The target is coenzyme PQQ synthesis protein D (PqqD) from Microbacterium.

Target sequence: MSGYRISPHTAWIEASEHDGPDHVVWAAHLGSGAQFEFTDTGWLIWMLLSDGIGDARALATELARIHAELGAEASRSPFDESTVSAFLADLLADGLVVIDV

Starting nanobody, numbered sequentially along the chain: QVQLVESGGALVQPGGSLRLSCAASGFTYSTFVDSWYRQAPGKEREWVAAIQVRRPTPSYEDSVKGRFTISRDDARNTVYLQMNSLKPEDTAVYYCARWVPELRQLELYWGQGTQVTVSS

In silico complex, binder last:
């Protein structure tokens, strides 16, 4: 598996573009009508996916870099590869992403 | 009152073409996605095509890709579905649907549907 990309069956937008909160993505599965909200780390992962970074290791690396650039938010947040892989697997199970060959 | 009204459904022969229209009115929030769905007798409603306002490249269900084209006319607040090379399998009620972000959630609005029949 080389990675994931956002499914063409997924529509999404940043909530702040429609008078919603910052750091939130609203997504919908166009086939089922299911709705989803991703906040904070989930929002970051989604935005990185939308930029073309769909490999769990690459995502974890980029999340770690972003966290370091924000300085010591005094958080030892577990943005490791296994946590990212679990999130991506959930997105796949929900039909929001597909495997990118 | 928000309203979506489809028109243009007809009886057409295989290989023919048809253009569906969806006129929208009464919406106060910005459009997120305009889409078309269809439902054949005895089958579940299925997604056909969508166009996101902020991502203008349309998306299509595999069985219609290359034959159907979704588009928007912002001045008329109207969404179109151009259907070419029609097949009997395309026979269905076609629904226009609009996703609108309203306060902390996405709302989905539906039209009443227009019948497309592809038959000799």
């Amino acid at each position: 598996m080389s990675g994931y990309r956002i499914s063409p069956h997924t529509a999404w937008i940043e909530a702040s573009e429609h008078d919603g909160p910052d750091h939130v993505v609203w997504a919908a599965h166009l086939g089922s009508g299911a709705q989803f909200e991703f906040t904070d780390t989930g929002w970051l992962i989604w935005m990185l996916l939308s930029d073309g970074i769909g490999d769990a290791r690459a995502l974890a690396t980029e999340l770690a870099r972003i966290h370091a650039e924000l300085g010591a938010e005094a958080s030892r947040s577990p943005f490791d590869e296994s946590t990212v892989s679990a999130f991506l697997a959930d997105l796949l199970a929900d039909g929001l992403v597909v495997i990118d060959v | 009152q928000v309203q979506l009204v489809e028109s243009g459904g007809a009886l057409v022969q295989p290989g023919g073409s048809l253009r569906l229209s969806c006129a929208a009115s009464g919406f106060t929030y910005s459009t997120f996605v305009d889409s078309w769905y269809r439902q054949a007798p005895g089958k579940e409603r299925e997604w056909v095509a969508a166009i996101q306002v902020r991502r203008p490249t349309p998306s299509y269900e595999d069985s219609v890709k290359g034959r159907f084209t979704i588009s928007r006319d912002d001045a008329r607040n109207t969404v179109y579905l151009q259907m070419n090379s029609l097949k009997p399998e395309d026979t269905a009620v076609y629904y226009c649907a609009r996703w609108v972000p309203e306060l902390r959630q996405l709302e989905l609005y539906w039209g009443q549907g227009t019948q497309v029949t592809v038959s000799s």

All structures and binding effects described here are computed predictions, and none is an experimental measurement.

## Variant 1: Q105R

Binder Q105, in CDR3, only grazes target W26 and Q35. Replacing it with arginine is predicted to leave binding about the same. R105 is just as peripheral, which may explain the lack of effect, although binder S59 gains packing against target P8. The starting sequence remains the working design.

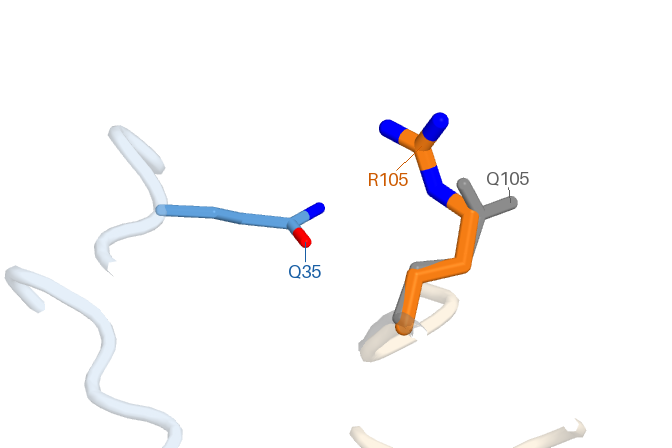
Q105R beside target Q35, with the old side chain in gray, the new one in orange and the target in blue. Each close-up shows one of several predicted models, with close polar atoms joined by dashes; the description keeps to bonds found in a majority of the models.

## Variant 2: R55G/L106H

R55 in CDR2 lies against target W12 and hydrogen-bonds to its backbone, while L106 in CDR3 contacts target W26 and A27 and forms a backbone hydrogen bond to Q35. The double mutant is expected to bind about as well as the working design and is not kept.

G55 has no steady contact, and H106 only brushes target G33 and Q35. The pose shifts: binder F32 leaves target A11, W12 and I13, while binder T31 reaches target H18 and binder V33 meets target A11. These gains may offset the losses.

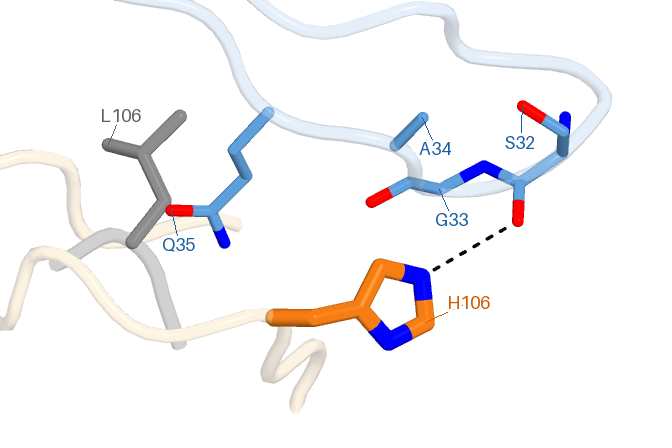
L106H near target S32, G33, A34 and Q35, with the old binder superimposed on the new pose.

## Variant 3: R104F

R104 in CDR3 makes marginal contact with target W26 and E37. Phenylalanine brings no appreciable change in predicted binding and is not adopted. The variant cannot be placed reliably, so its contacts offer no explanation.

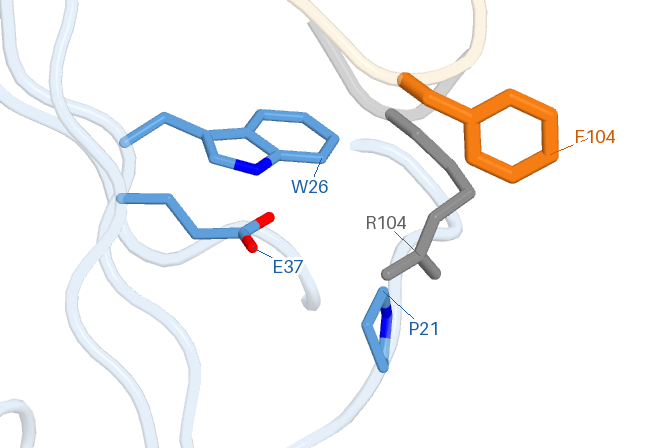
R104F with target P21, W26 and E37.

## Variant 4: W99L/P101T

In CDR3, W99 rests on target A28, G33 and Q35, and P101 on target H18 and W26. Together the mutations are predicted to weaken binding, and both are dropped. The new pose is uncertain. Losing the broad indole surface or the rigid proline ring could be responsible, but their effects cannot be separated here.

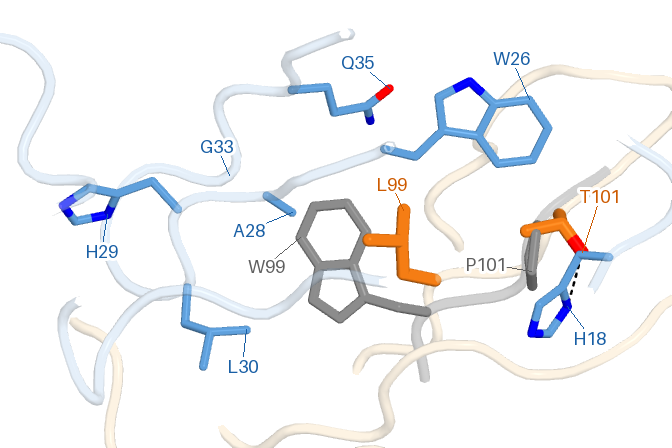
W99L/P101T with target H18, W26, A28, H29, L30, G33 and Q35.

## Variant 5: Y29S

Y29 in CDR1 has no persistent contact with the target. Serine is predicted to strengthen binding greatly, and this variant becomes the working design.

S29 hydrogen-bonds to target H18. Binder T31 now lies against target I13 and E17, and binder V33 against target A11, while binder F32 gives up target A11, W12 and I13. The small polar side chain probably lets CDR1 settle differently, so the benefit may extend beyond the new hydrogen bond.

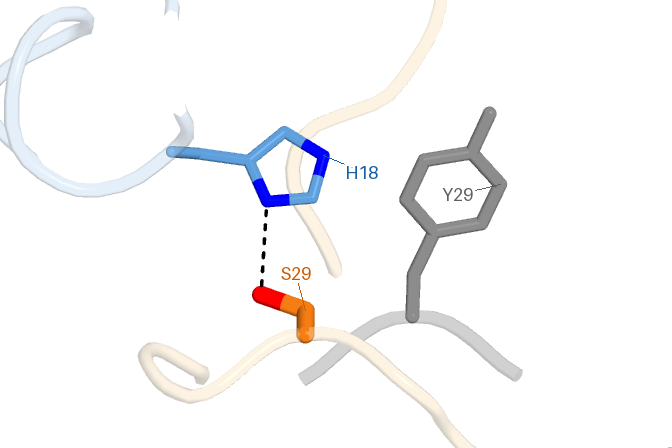
Y29S with target H18.

## Variant 6: L106I

In the new working design, L106 sits among target A11, I13, W26, A27 and A28 and retains its backbone hydrogen bond to Q35. The isoleucine variant is expected to be a much weaker binder, so leucine stays. No reliable pose emerges. Because the two residues match in size and are both hydrophobic, the result suggests that this patch is sensitive to where the side chain branches.

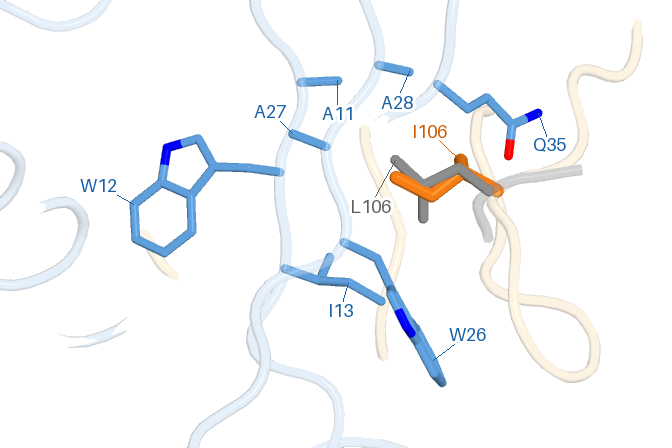
L106I among target A11, W12, I13, W26, A27, A28 and Q35.

## Variant 7: R55S

Binder R55 still contacts target W12 and bonds to its backbone. Mutation to serine is predicted to weaken binding sharply and is rejected. S55 makes no lasting contact, and new packing of binder Y37 on target L30 does not compensate. Serine is probably too short to reach target W12. Losing the arginine was tolerated in variant 2, but that involved a second mutation, a shifted pose and an earlier design.

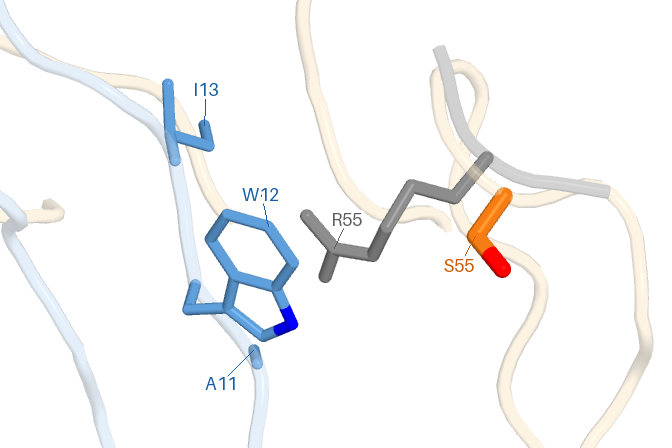
R55S with target A11, W12 and I13.

## Variant 8: Q52W

Q52 in CDR2 also hydrogen-bonds to the backbone of target W12. With tryptophan here, the nanobody is expected to be a far weaker binder, and the working design is unchanged. The variant's placement is uncertain, but a bulky ring may not fit so close to the target strand.

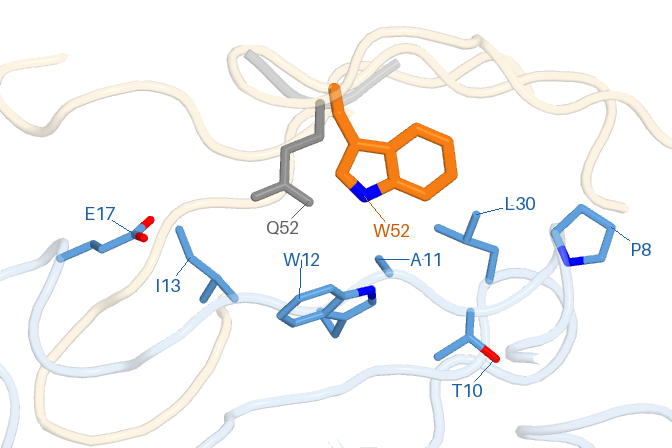
Q52W with target P8, T10, A11, W12, I13, E17 and L30.

## Variant 9: P101Y

Binder P101 now nestles against target I13, H18 and W26, with a backbone hydrogen bond to H18. Tyrosine is predicted to weaken binding substantially and is not retained. Its contacts cannot be assigned with confidence. It may crowd the site, and it removes the constraint that proline places on the CDR3 backbone.

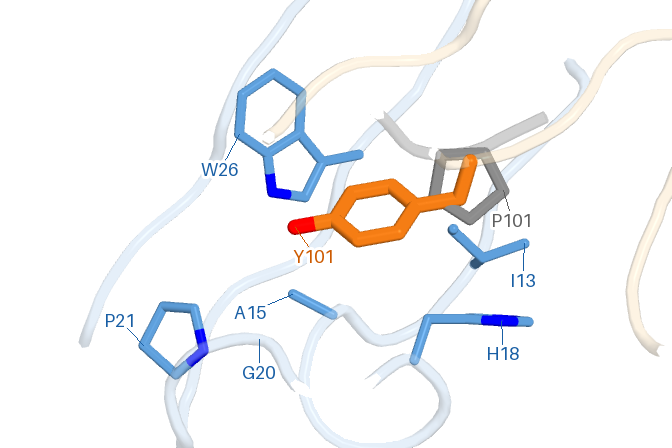
P101Y with target I13, A15, H18, G20, P21 and W26.

## Variant 10: P101I

Isoleucine replaces the same proline, which contacts target I13, H18 and W26. This variant is also expected to be a much weaker binder and is discarded. Again there is no dependable pose. Since an aliphatic residue fares poorly as well as an aromatic one, proline's compact shape and rigidity probably matter more than hydrophobicity alone.

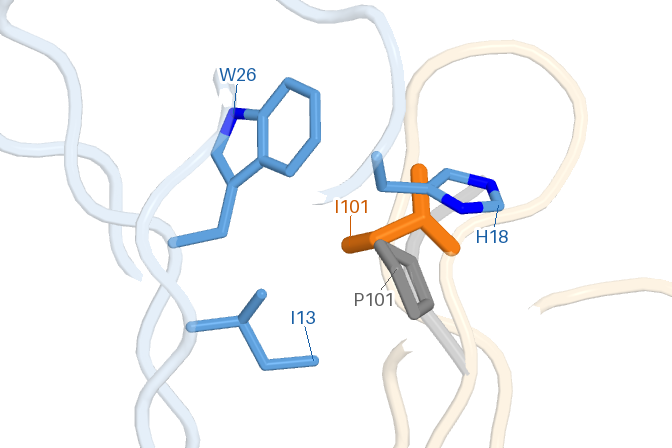
P101I with target I13, H18 and W26.

## Variant 11: L106K

Binder L106 occupies the largely nonpolar patch formed by target A11, I13, W26, A27 and A28. Lysine is predicted to weaken binding severely, and leucine is kept. The pose is unresolved, but the cost of burying a charge on this surface is a plausible cause.

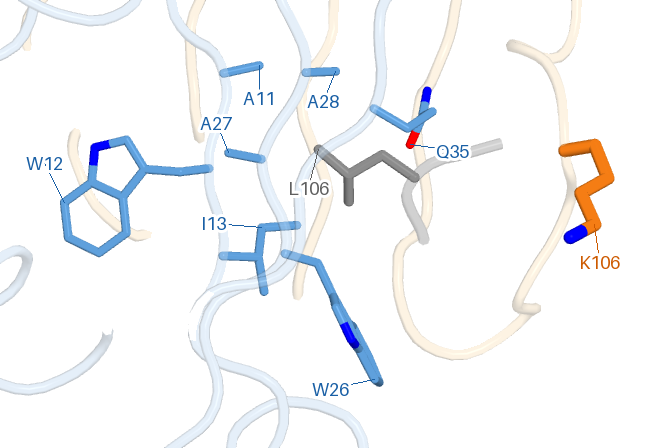
L106K superimposed on the earlier design's pose, with target A11, W12, I13, W26, A27, A28 and Q35.

## Variant 12: T31N/P56G

T31 in CDR1 lies against target I13 and E17, whereas P56 in CDR2 has no steady contact. The pair is predicted to strengthen binding, and both mutations enter the working design.

N31 keeps the contact with target I13 and hydrogen-bonds to E17, which also gains a salt bridge with binder R54. G56 stays off the target. The amide at 31 seems well suited to the neighboring carboxylate, and glycine may relax CDR2, but neither mutation can be credited alone.

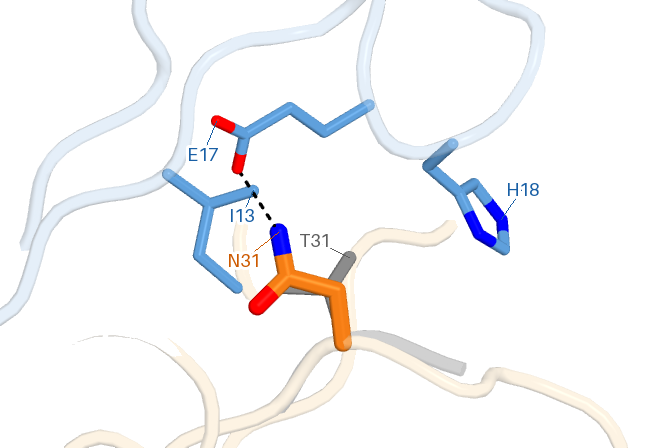
T31N with target I13, E17 and H18.

## Variant 13: Q105R

Binder Q105 now rests against target Q35. In this background, arginine is predicted to have little effect on binding and is not carried forward. R105 makes the same contact, which suggests that either long side chain can supply it.

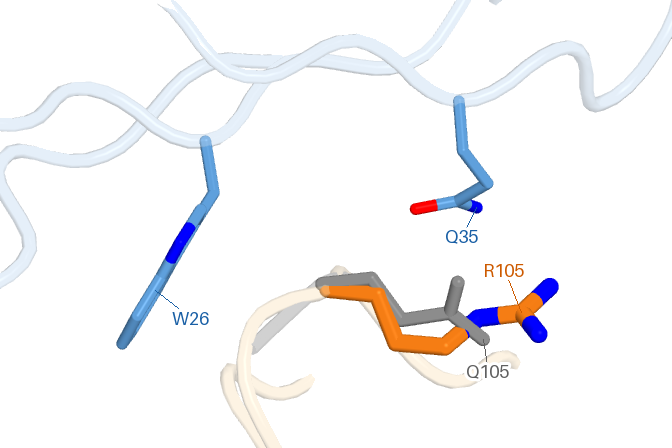
Q105R with target W26 and Q35.

## Variant 14: P58I

P58 in CDR2 does not steadily touch the target. The isoleucine variant is expected to be a weaker binder and is set aside. I58 likewise makes no steady contact. Elsewhere, binder Q52 gains a hydrogen bond to the backbone of target T10 and binder W99 meets target G33, while binder R104 loses its packing on target W26. These mixed changes do not explain the result, and an indirect effect on loop shape is possible.

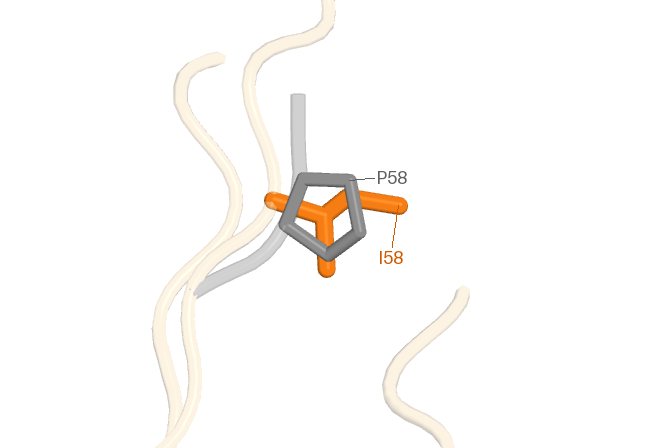
P58I, with no target residue near enough to be drawn.

## Variant 15: N31K

Binder N31 touches target I13 and hydrogen-bonds to E17. Substituting lysine is predicted to weaken binding markedly, so asparagine remains.

K31 forms a salt bridge with target E17 and contacts I13, E17 and H18, which looks favorable locally. However, binder R55 loses its hydrogen bond to the backbone of target W12. Accommodating the longer side chain may disturb the neighboring interface at a cost greater than the gain from charge pairing.

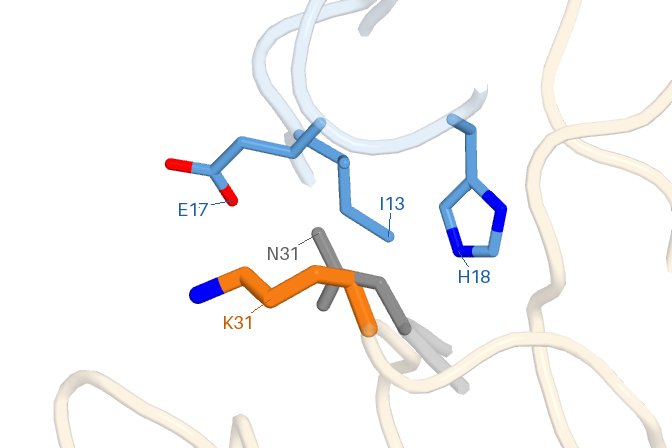
N31K with target I13, E17 and H18.

## Variant 16: R55V

Valine replaces binder R55, which leans on target W12 and bonds to its backbone. The result is expected to be a much weaker binder and is not kept. As with serine, position 55 loses steady contact while binder Y37 gains packing on target L30. In this pose, arginine's reach and hydrogen-bond donors both appear useful, and valine's side chain has neither.

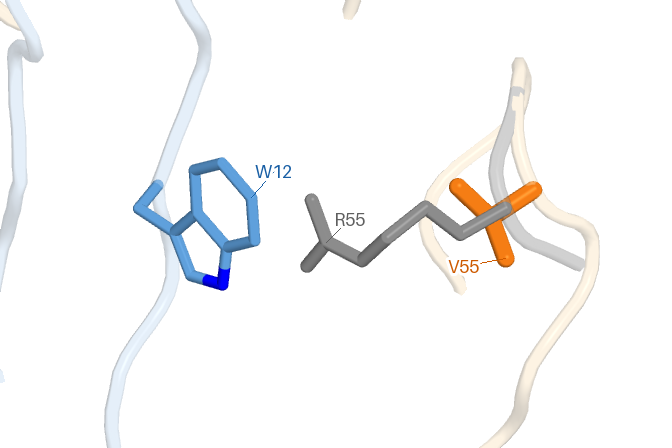
R55V with target W12.

## Variant 17: Q52N

At this stage, binder Q52 only skims target W12 and I13. Shortening it to asparagine is predicted to strengthen binding, and the mutation joins the working design. N52 touches the same residues just as lightly, and binder Y37 gains packing on target L30. That contact also appeared with R55S and R55V, so it is not a sufficient explanation. A smaller amide may simply fit more easily, consistent with the result for tryptophan.

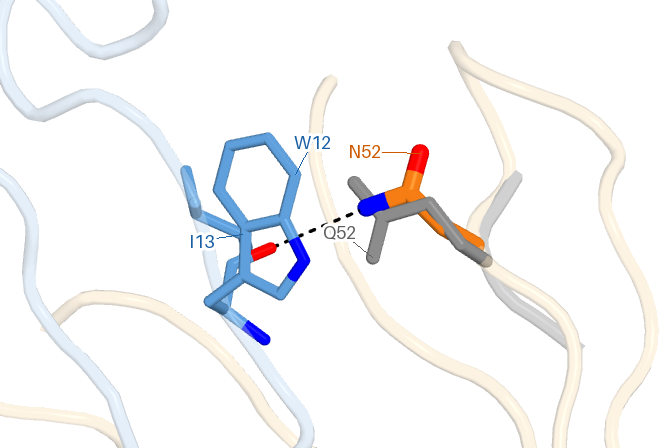
Q52N with target W12 and I13.

## Variant 18: Q105R

Binder Q105 still lies against target Q35. With arginine, the nanobody is expected to be a comparable binder, and glutamine is retained. R105 preserves the contact, while binder R104 loses a backbone hydrogen bond to target W26. Across three backgrounds, the added charge appears to offer no advantage.

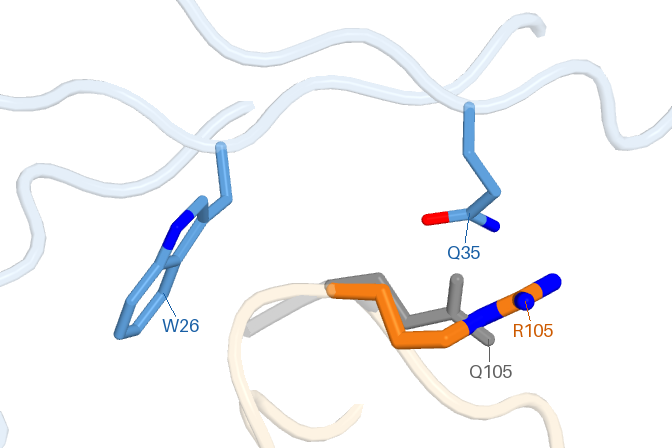
Q105R alongside target W26 and Q35.

## Final design

The best design is variant 17, which carries Y29S/T31N/Q52N/P56G. It is expected to be a far stronger binder than the starting nanobody, and its interface is modelled with confidence.

Final sequence: QVQLVESGGALVQPGGSLRLSCAASGFTSSNFVDSWYRQAPGKEREWVAAINVRRGTPSYEDSVKGRFTISRDDARNTVYLQMNSLKPEDTAVYYCARWVPELRQLELYWGQGTQVTVSS

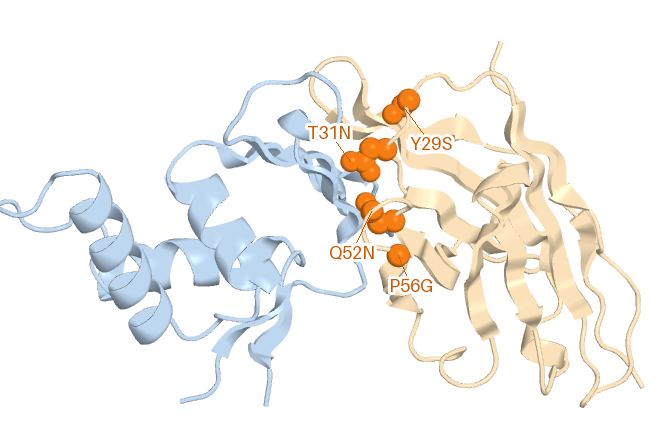
The final complex, with the target in pale blue, the binder in pale orange and the side chains that differ from the start as orange spheres.

## What PqqD wants from a binder

The predictions favor a closely fitted, nonpolar CDR3 against the target's strands. Leucine at 106 covers target A11, I13 and W26 to A28, proline at 101 meets target I13, H18 and W26, and binder W99 contacts target A28 and L30. Binder Y37, W47 and A50 also surround target L30, although these positions were not varied.

Around this core, the favored residues are polar and of the appropriate length: serine at 29 for target H18, asparagine at 31 for target E17 (introduced together with glycine at 56), and a long arginine at 55 for the backbone of target W12. Position 52 does best with a small amide, and proline is preferred to isoleucine at 58 despite making no steady contact.

In this pose, the predictions argue against β-branching or charge at 106, larger replacements for P101, short side chains at 55, bulky aromatics at 29 or 52, and lysine at 31, even though it forms a salt bridge. R104F and Q105R bring no predicted benefit.